The target is the regulatory protein RecX from an Anaerolineae bacterium.

Target sequence: MTGTVTALKFQRRNRQRVSVYLDGAYAFGLPDTVAAQLRIGQTLTDGELAELKEQDNLERAYQRTLVLLSHRARSVMEIHRYLERLEVTQEAIAIIVERLTGYGYLDDLKFAQAWVSDRERFRPRSPAALRNELREKGISQEIIAQVLSEIDQDASAQHAAEAYARRLQHLDERSFRQKLGNHLLRRGFAHSVVWKVVDQMWQQQQDDNPQEEFNSWQ

Starting minibinder: MTRKEVLKAIKRILDKLNIPLIQYRYALPRMGFSEEEVDERSEAMKQAIRRVRHRLLRFLFRRFNR

Predicted structure:
């Protein structure tokens, strides 16, 4: 079967989609970037129609992963499992994961750092438990080892920060972060540790309500 | 530039626009913004990205299908 593109129209309620008309009749919708490959007057074969539908499926799956990532960081394995549940082919999954990783939307190191930081703050765990949790998320042994080694620095930096922050009680946020951060950097703590500890100390100084228990996991 | 070349450049631009949207949601709390402020700014950024996307793709369609 073949058909000739006679019109390409942005959809009124979703301008990211384009209605494709073949031989004067509505045929299907495509993502705007996929439809942009088409020309009015172009004849499409069955093979080309199948490719366009596959590109539509791939782009829709990609957009769904962006929605997941807009709520929290995800590991590569979490995205893989999600796409498998949507019955996305392994070839298409590889393309989507490579695209997300290339733009920095997936980063298992940053995911693991956030995971451990959250657990240390709200649900302290043994190193063995943290290791098992991260392994279940598909995090590599090298990243697990790195993130667990950073916990030791966190404890030392927290102690140093608590002692020094008493001198900074009346500063505004900008001055507090600058002076405390510079102090910890001079003591040789890694930048990632310093930034995290400074954030924690500023939040503690704002006198959190004891009833404001962190209970949102979305 | 050919239509294919312009489309390829537009796709790269659009993909890069999503970088700050995702990183923005993780960075703002560390800068002292509330969760409500993060949500508002994230939604405003999504709307801005949609407008830029539509303008770029409409330009492409008009240039190569007129």
């Amino acid at each position: 079967m073949t058909g000739t593109v006679t019109a390409l129209k942005f959809q009124r309620r979703n301008r990211q989609r384009v209605s494709v008309y073949l031989d004067g009749a509505y045929a299907f919708g495509l993502p705007d970037t996929v439809a942009a490959q088409l020309r009015i007057g172009q004849t499409l074969t069955d093979g080309e129609l199948a490719e366009l539908k596959e590109q539509d499926n791939l782009e829709r799956a990609y957009q769904r992963t962006l929605v997941l990532l807009s709520h929290r960081a995800r590991s590569v394995m979490e995205i893989h499992r999600y796409l498998e549940r949507l019955e996305v082919t392994q070839e298409a999954i590889a393309i989507i994961v490579e695209r997300l990783t290339g733009y920095g939307y997936l980063d298992d190191l940053k995911f693991a750092q956030a995971w451990v930081s959250d657990r240390e703050r709200f649900r302290p765990r043994s190193p063995a438990a943290l290791r098992n949790e991260l392994r279940e998320k598909g995090i590599s042994q090298e990243i697990i080892a790195q993130v667990l080694s950073e916990i030791d620095q966190d404890a030392s930096a927290q102690h140093a920060a608590e002692a020094y922050a008493r001198r900074l009680q009346h500063l505004d946020e900008r001055s507090f972060r600058q002076k405390l951060g510079n102090h910890l950097l001079r003591r040789g703590f890694a930048h990632s540790v310093v930034w995290k500890v400074v954030d924690q100390m500023w939040q503690q100084q704002q006198d959190d309500n004891p009833q404001e228990e962190f209970n949102s996991w979305q | 530039m050919t239509r294919k070349e312009v489309l390829k450049a537009i796709k790269r631009i659009l993909d890069k626009l999503n970088i700050p949207l995702i990183q923005y949601r993780y960075a703002l709390p560390r800068m002292g913004f509330s969760e409500e402020e993060v949500d508002e700014r994230s939604e405003a950024m999504k709307q801005a990205i949609r407008r830029v996307r539509h303008r770029l793709l409409r330009f492409l369609f008009r240039r190569f299908n007129r």

All structures and binding outcomes here are computed predictions, with no affinity measurements behind them.

## Mutant 1: L60H

Leu60, in the binder's second helix, rests against the target's Ala36. With L60H, predicted affinity increases, and this mutant becomes the running best. Histidine keeps the contact and adds a hydrogen bond to the Ala36 backbone, which leucine's side chain cannot make. That bond probably explains the gain.

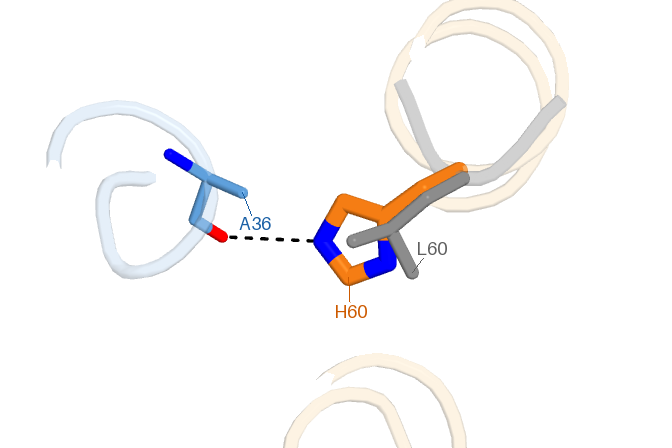
L60H beside target Ala36, with the old side chain in gray, the new one in orange and the target in blue. Only one of the repeated predictions is pictured each time, with dashes for its possible hydrogen bonds; the description keeps to bonds found in a majority of the models.

## Mutant 2: Y26V

Tyr26, in the binder's first helix, lies against the target's Ala73 and Lys110. Y26V leaves predicted affinity essentially unchanged and is not kept. Valine only grazes Ala73, so the ring's contacts seem to contribute little.

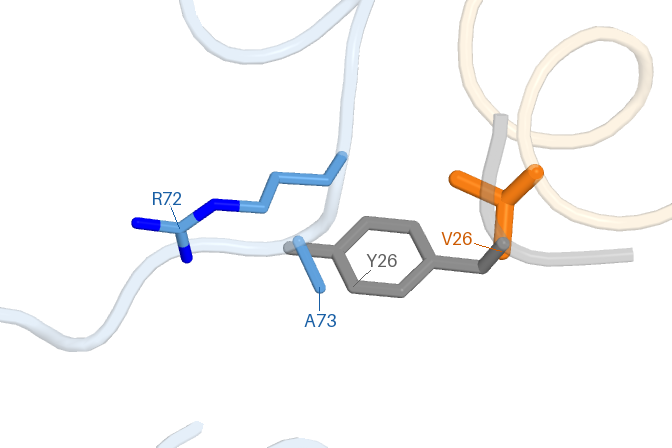
Y26V near target Arg72 and Ala73, with the old binder laid onto the new pose.

## Mutant 3: N18R/R58Y/N65R

Binder Asn18 touches the target's Tyr105 and forms a backbone hydrogen bond with it, while Arg58 brushes target Phe10. Asn65, in the binder's tail, hydrogen-bonds to the backbone of target Leu38 and Ile40 and touches Arg39.

The mutant scores far below the running best and has no reliable placement on the target. Arginine at 65 may disrupt those bonds and repel Arg39, but the three edits cannot be separated.

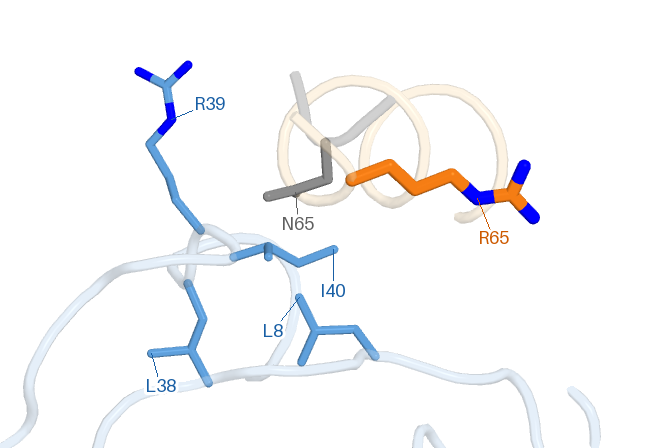
N65R laid onto the earlier pose, near target Leu38, Arg39 and Ile40.

## Mutant 4: D15E/R50K/F61S

Binder Asp15 forms a salt bridge with the target's Arg99 and hydrogen bonds with Tyr103 and Tyr105. Arg50 skims target Gln16, and Phe61 nestles among target Leu8, Phe10, Val18, Ala35 and Ala36.

Predicted affinity decreases sharply, leaving the binding mode uncertain. Serine would leave much of that hydrophobic pocket empty, though the longer glutamate could also upset the bonds at position 15.

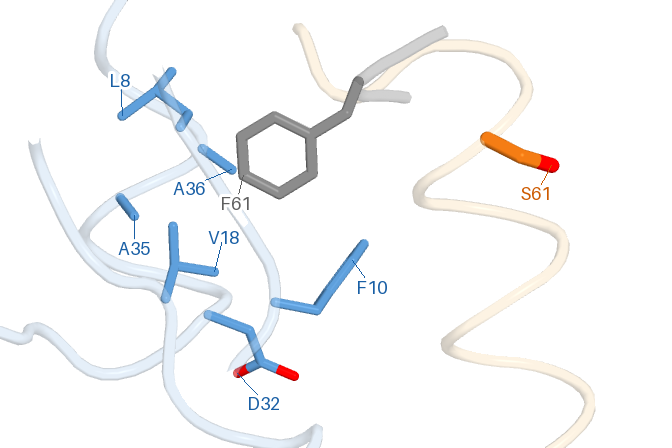
F61S laid onto the earlier pose, among target Leu8, Phe10, Val18, Ala35 and Ala36.

## Mutant 5: R3Y/K11T

In the binder's first helix, Arg3 hydrogen-bonds to the backbone of target Gln37 and lies against the similarly charged Arg39. Binder Lys11 touches target Thr33.

The pair is computed to be unfavorable. Tyr3 keeps a bond to Gln37 and removes the charge repulsion, while Thr11 hardly reaches Thr33 or Arg99. The shorter reach at 11 may matter, but neither edit is tested alone.

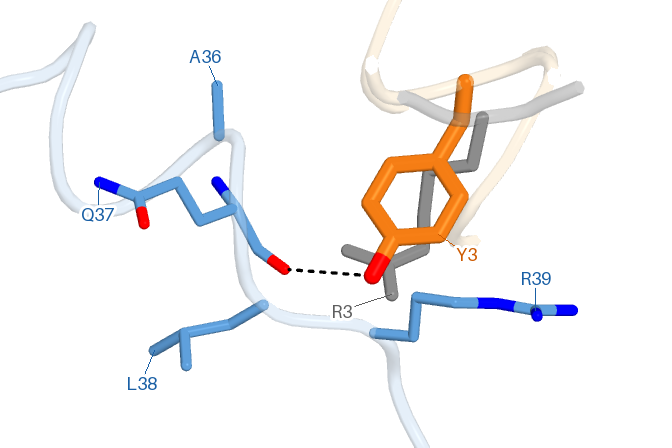
R3Y beside target Ala36, Gln37, Leu38 and Arg39.

## Mutant 6: R50Q/R53T

Both edits fall in the binder's second helix. Arg50 makes only glancing contact with target Gln16, whereas Arg53 leans on Gln16 and forms a salt bridge with target Asp32.

This mutant scores far below the running best, with no dependable bound structure. Threonine is short and neutral, so loss of the salt bridge is a plausible cause.

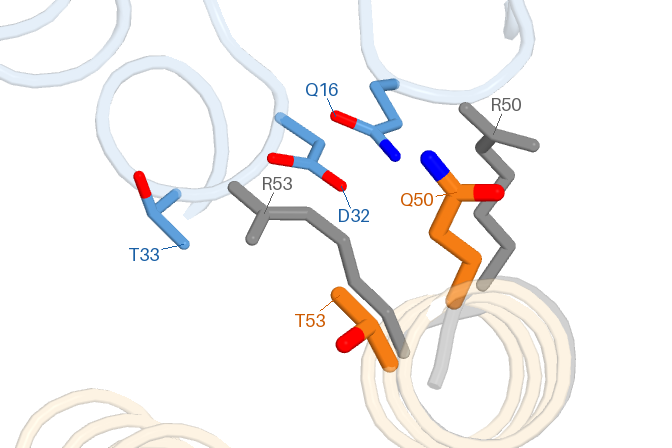
R50Q/R53T laid onto the earlier pose, near target Gln16, Asp32 and Thr33.

## Mutant 7: K11Y/L57M/F61W

Binder Lys11 contacts the target's Thr33, Leu57 sits against target Phe10 and Asp32, and Phe61 occupies the neighboring hydrophobic pocket.

The modelled interface deteriorates severely, and the binder's position becomes unclear. Tryptophan may be too large for a pocket that suits phenylalanine, although either accompanying edit could contribute.

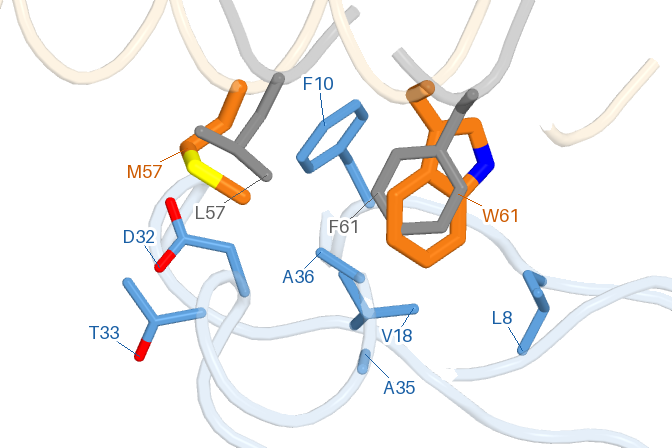
L57M/F61W near target Leu8, Phe10, Val18, Asp32 and Ala36.

## Mutant 8: R53E

R53E reverses the charge of the binder residue that touches target Gln16 and pairs with Asp32. Predicted affinity decreases steeply, and no convincing complex emerges. This single edit shows that position 53 matters. Glutamate probably costs the salt bridge, as threonine would, and also puts a negative charge beside Asp32.

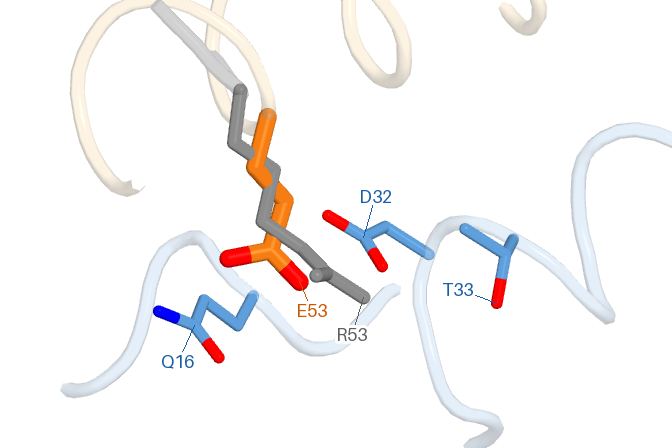
R53E laid onto the earlier pose, near target Gln16, Asp32 and Thr33.

## Mutant 9: K11R/H54S

Binder Lys11 meets the target's Thr33, and His54 lies against target Phe10 and Arg15. The mutant scores below the running best.

Arg11 gains a salt bridge with target Glu59 but also approaches the positive Arg99. Ser54 makes no lasting contact, and binder Arg58 now sits near target Arg15. The lost ring and the added repulsions may together outweigh the new bridge.

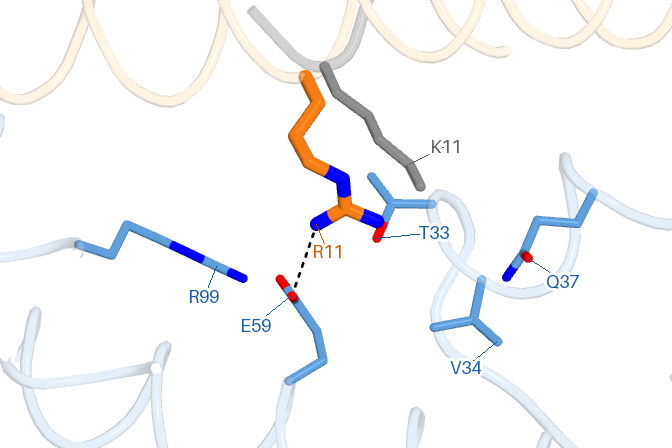
K11R near target Thr33, Glu59 and Arg99.

## Mutant 10: H54F/L57F

Binder His54 and Leu57, a helical turn apart, both touch the target's Phe10. His54 also meets target Arg15, and Leu57 meets Asp32.

The combination is computed to be strongly unfavorable, with no trustworthy docking arrangement. One or both of the new rings may crowd the surface around Phe10.

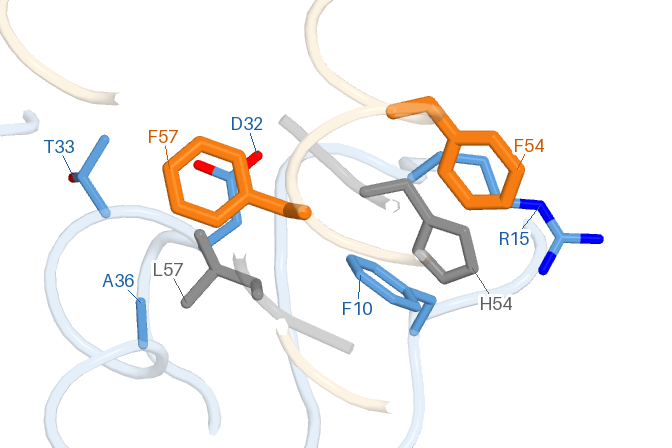
H54F/L57F near target Phe10, Arg15 and Asp32.

## Mutant 11: I19Y/H54F

Binder Ile19 rests on the target's Tyr105 and shares a backbone hydrogen bond with it, while His54 contacts target Phe10 and Arg15. The modelled interface improves, and both edits join L60H in the running best.

Tyr19 and Phe54 keep the same partners, though binder Asn65 loses touch with target Arg39. The new rings may fit their aromatic neighbors better, but the contacts do not show which edit helps. Since Phe54 is tolerated here, L57F becomes the likelier problem in mutant 10.

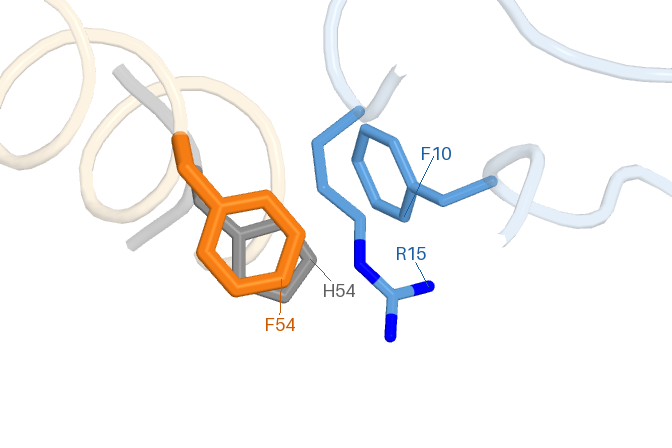
H54F beside target Phe10 and Arg15.

## Mutant 12: R3Y/Q23I/R30M

Binder Arg3 now bonds to the backbone of target Leu38, still beside Arg39. Further along the first helix, Gln23 grazes target Gly104 and Lys110, and Arg30 grazes Ser117 and Arg121.

Predicted affinity decreases. Tyr3 bonds to the target backbone at Ala36, Gln37 and Leu38, while Ile23 and Met30 stay marginal, so the contacts do not explain the drop. Both mutants containing R3Y lose ground, though it is never isolated.

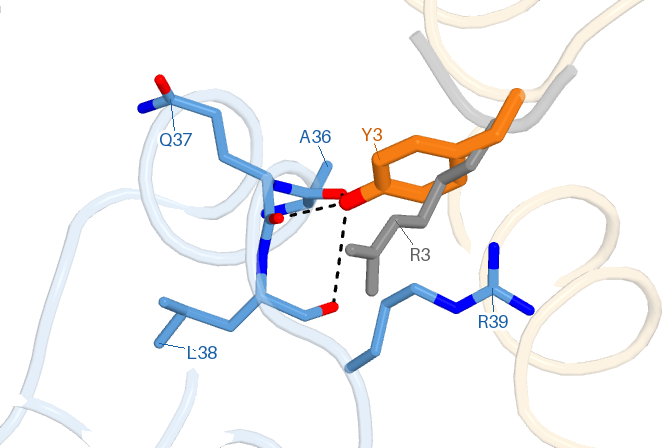
R3Y next to target Ala36, Gln37, Leu38 and Arg39.

## Mutant 13: R53Y

R53Y puts an aromatic ring where the binder's arginine touches target Gln16 and bridges to Asp32. It scores far below the running best, and its binding geometry is unresolved. Like threonine and glutamate, tyrosine lacks a positive charge, which suggests that bulk cannot replace the salt bridge.

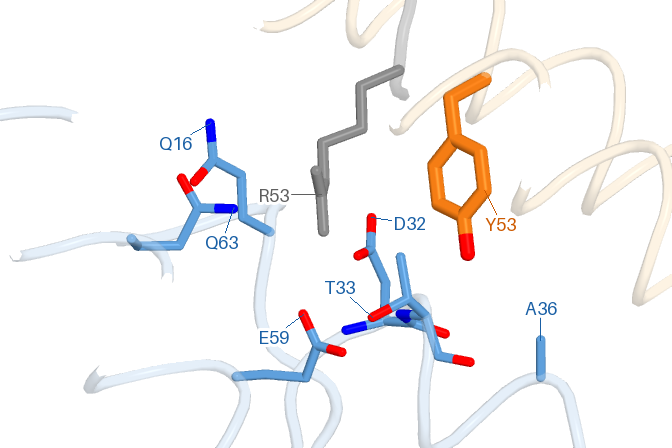
R53Y near target Gln16, Asp32 and Thr33.

## Mutant 14: Y26V/P29F/R51E

Binder Tyr26 touches the target's Ala73, while Pro29 in the first helix and Arg51 in the second have no consistent partners. Predicted affinity increases greatly, and all three edits enter the running best.

Val26 contacts target Ser70 and Arg72, with a hydrogen bond between its backbone and Ser70's. Phe29 settles against target Ser70 and His71, and Glu51 forms a salt bridge with target Arg15.

Unedited binder residues change contacts too. Ile22 adds target Leu66 and Ser70, and Glu35 hydrogen-bonds to His71. Meanwhile, Asn18 no longer leans on Tyr105, and Arg25 loses its bond to Ser70.

Y26V alone made no real difference earlier, so the gain probably needs one or both of the other edits, perhaps through closer seating of the first helix and better charge pairing.

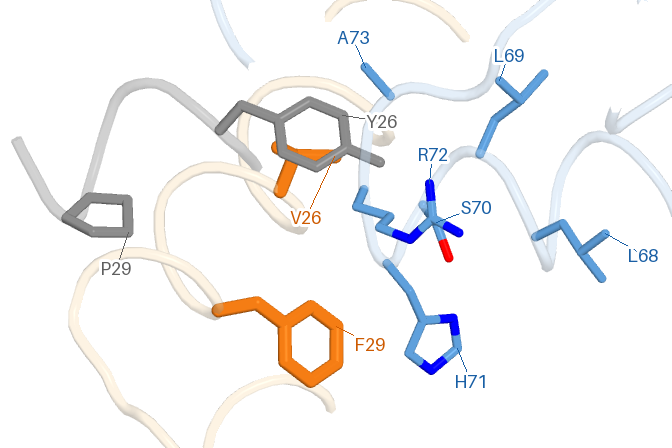
Y26V/P29F near target Ser70, His71, Arg72 and Ala73.

## Mutant 15: L7R/D15F/R53N

Binder Leu7 lies against the target's Ala36 and Gln37. Asp15 bridges to target Arg99 and contacts Tyr62, Tyr103 and Tyr105, and Arg53 pairs with target Asp32.

The modelled interface deteriorates drastically, leaving no credible placement, and the edits are dropped. Removing two salt bridges is a likely cause, though arginine at 7 may also fit poorly.

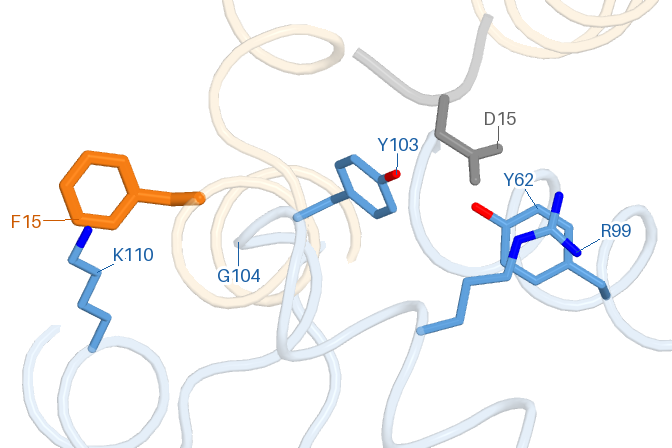
D15F laid onto the earlier pose, near target Tyr62, Arg99 and Tyr103.

## What this target wants

The best design is mutant 14, which carries I19Y/Y26V/P29F/R51E/H54F/L60H and scores far above the start, with a confidently predicted interface.

Final sequence: MTRKEVLKAIKRILDKLNYPLIQYRVALFRMGFSEEEVDERSEAMKQAIREVRFRLLRFHFRRFNR

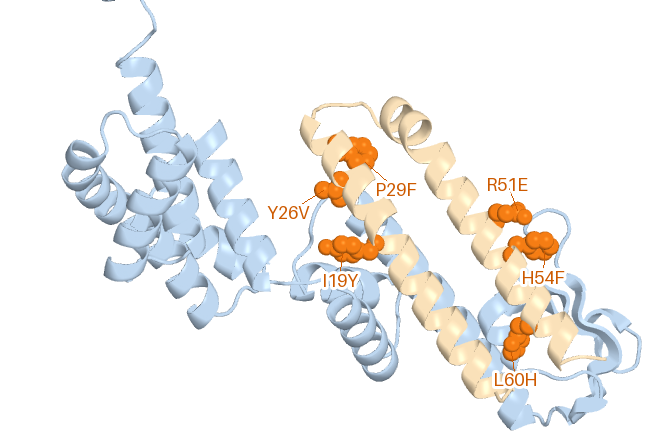
The final complex, with the target in pale blue, the binder in pale orange and the changed side chains as orange spheres.

On the binder's second helix, the predictions favor Arg53 opposite target Asp32 and His60 bonded to the Ala36 backbone, the two preferences backed by single edits. Combined edits support Phe54, Leu57 and Phe61 around target Phe10, and an acidic residue at 51 facing Arg15.

On the first helix, they favor Asp15 against target Arg99, an aromatic residue at 19 beside Tyr105, and a small valine at 26 with a ring at 29 along Ser70 and His71. Arg3, Lys11 and the tail's Asn65 also appear worth keeping.

The clearest thing to avoid is losing the positive charge at binder position 53. More tentatively, the predictions disfavor resizing Phe61, enlarging Leu57, replacing Asp15 and adding positive charge next to the target's arginines.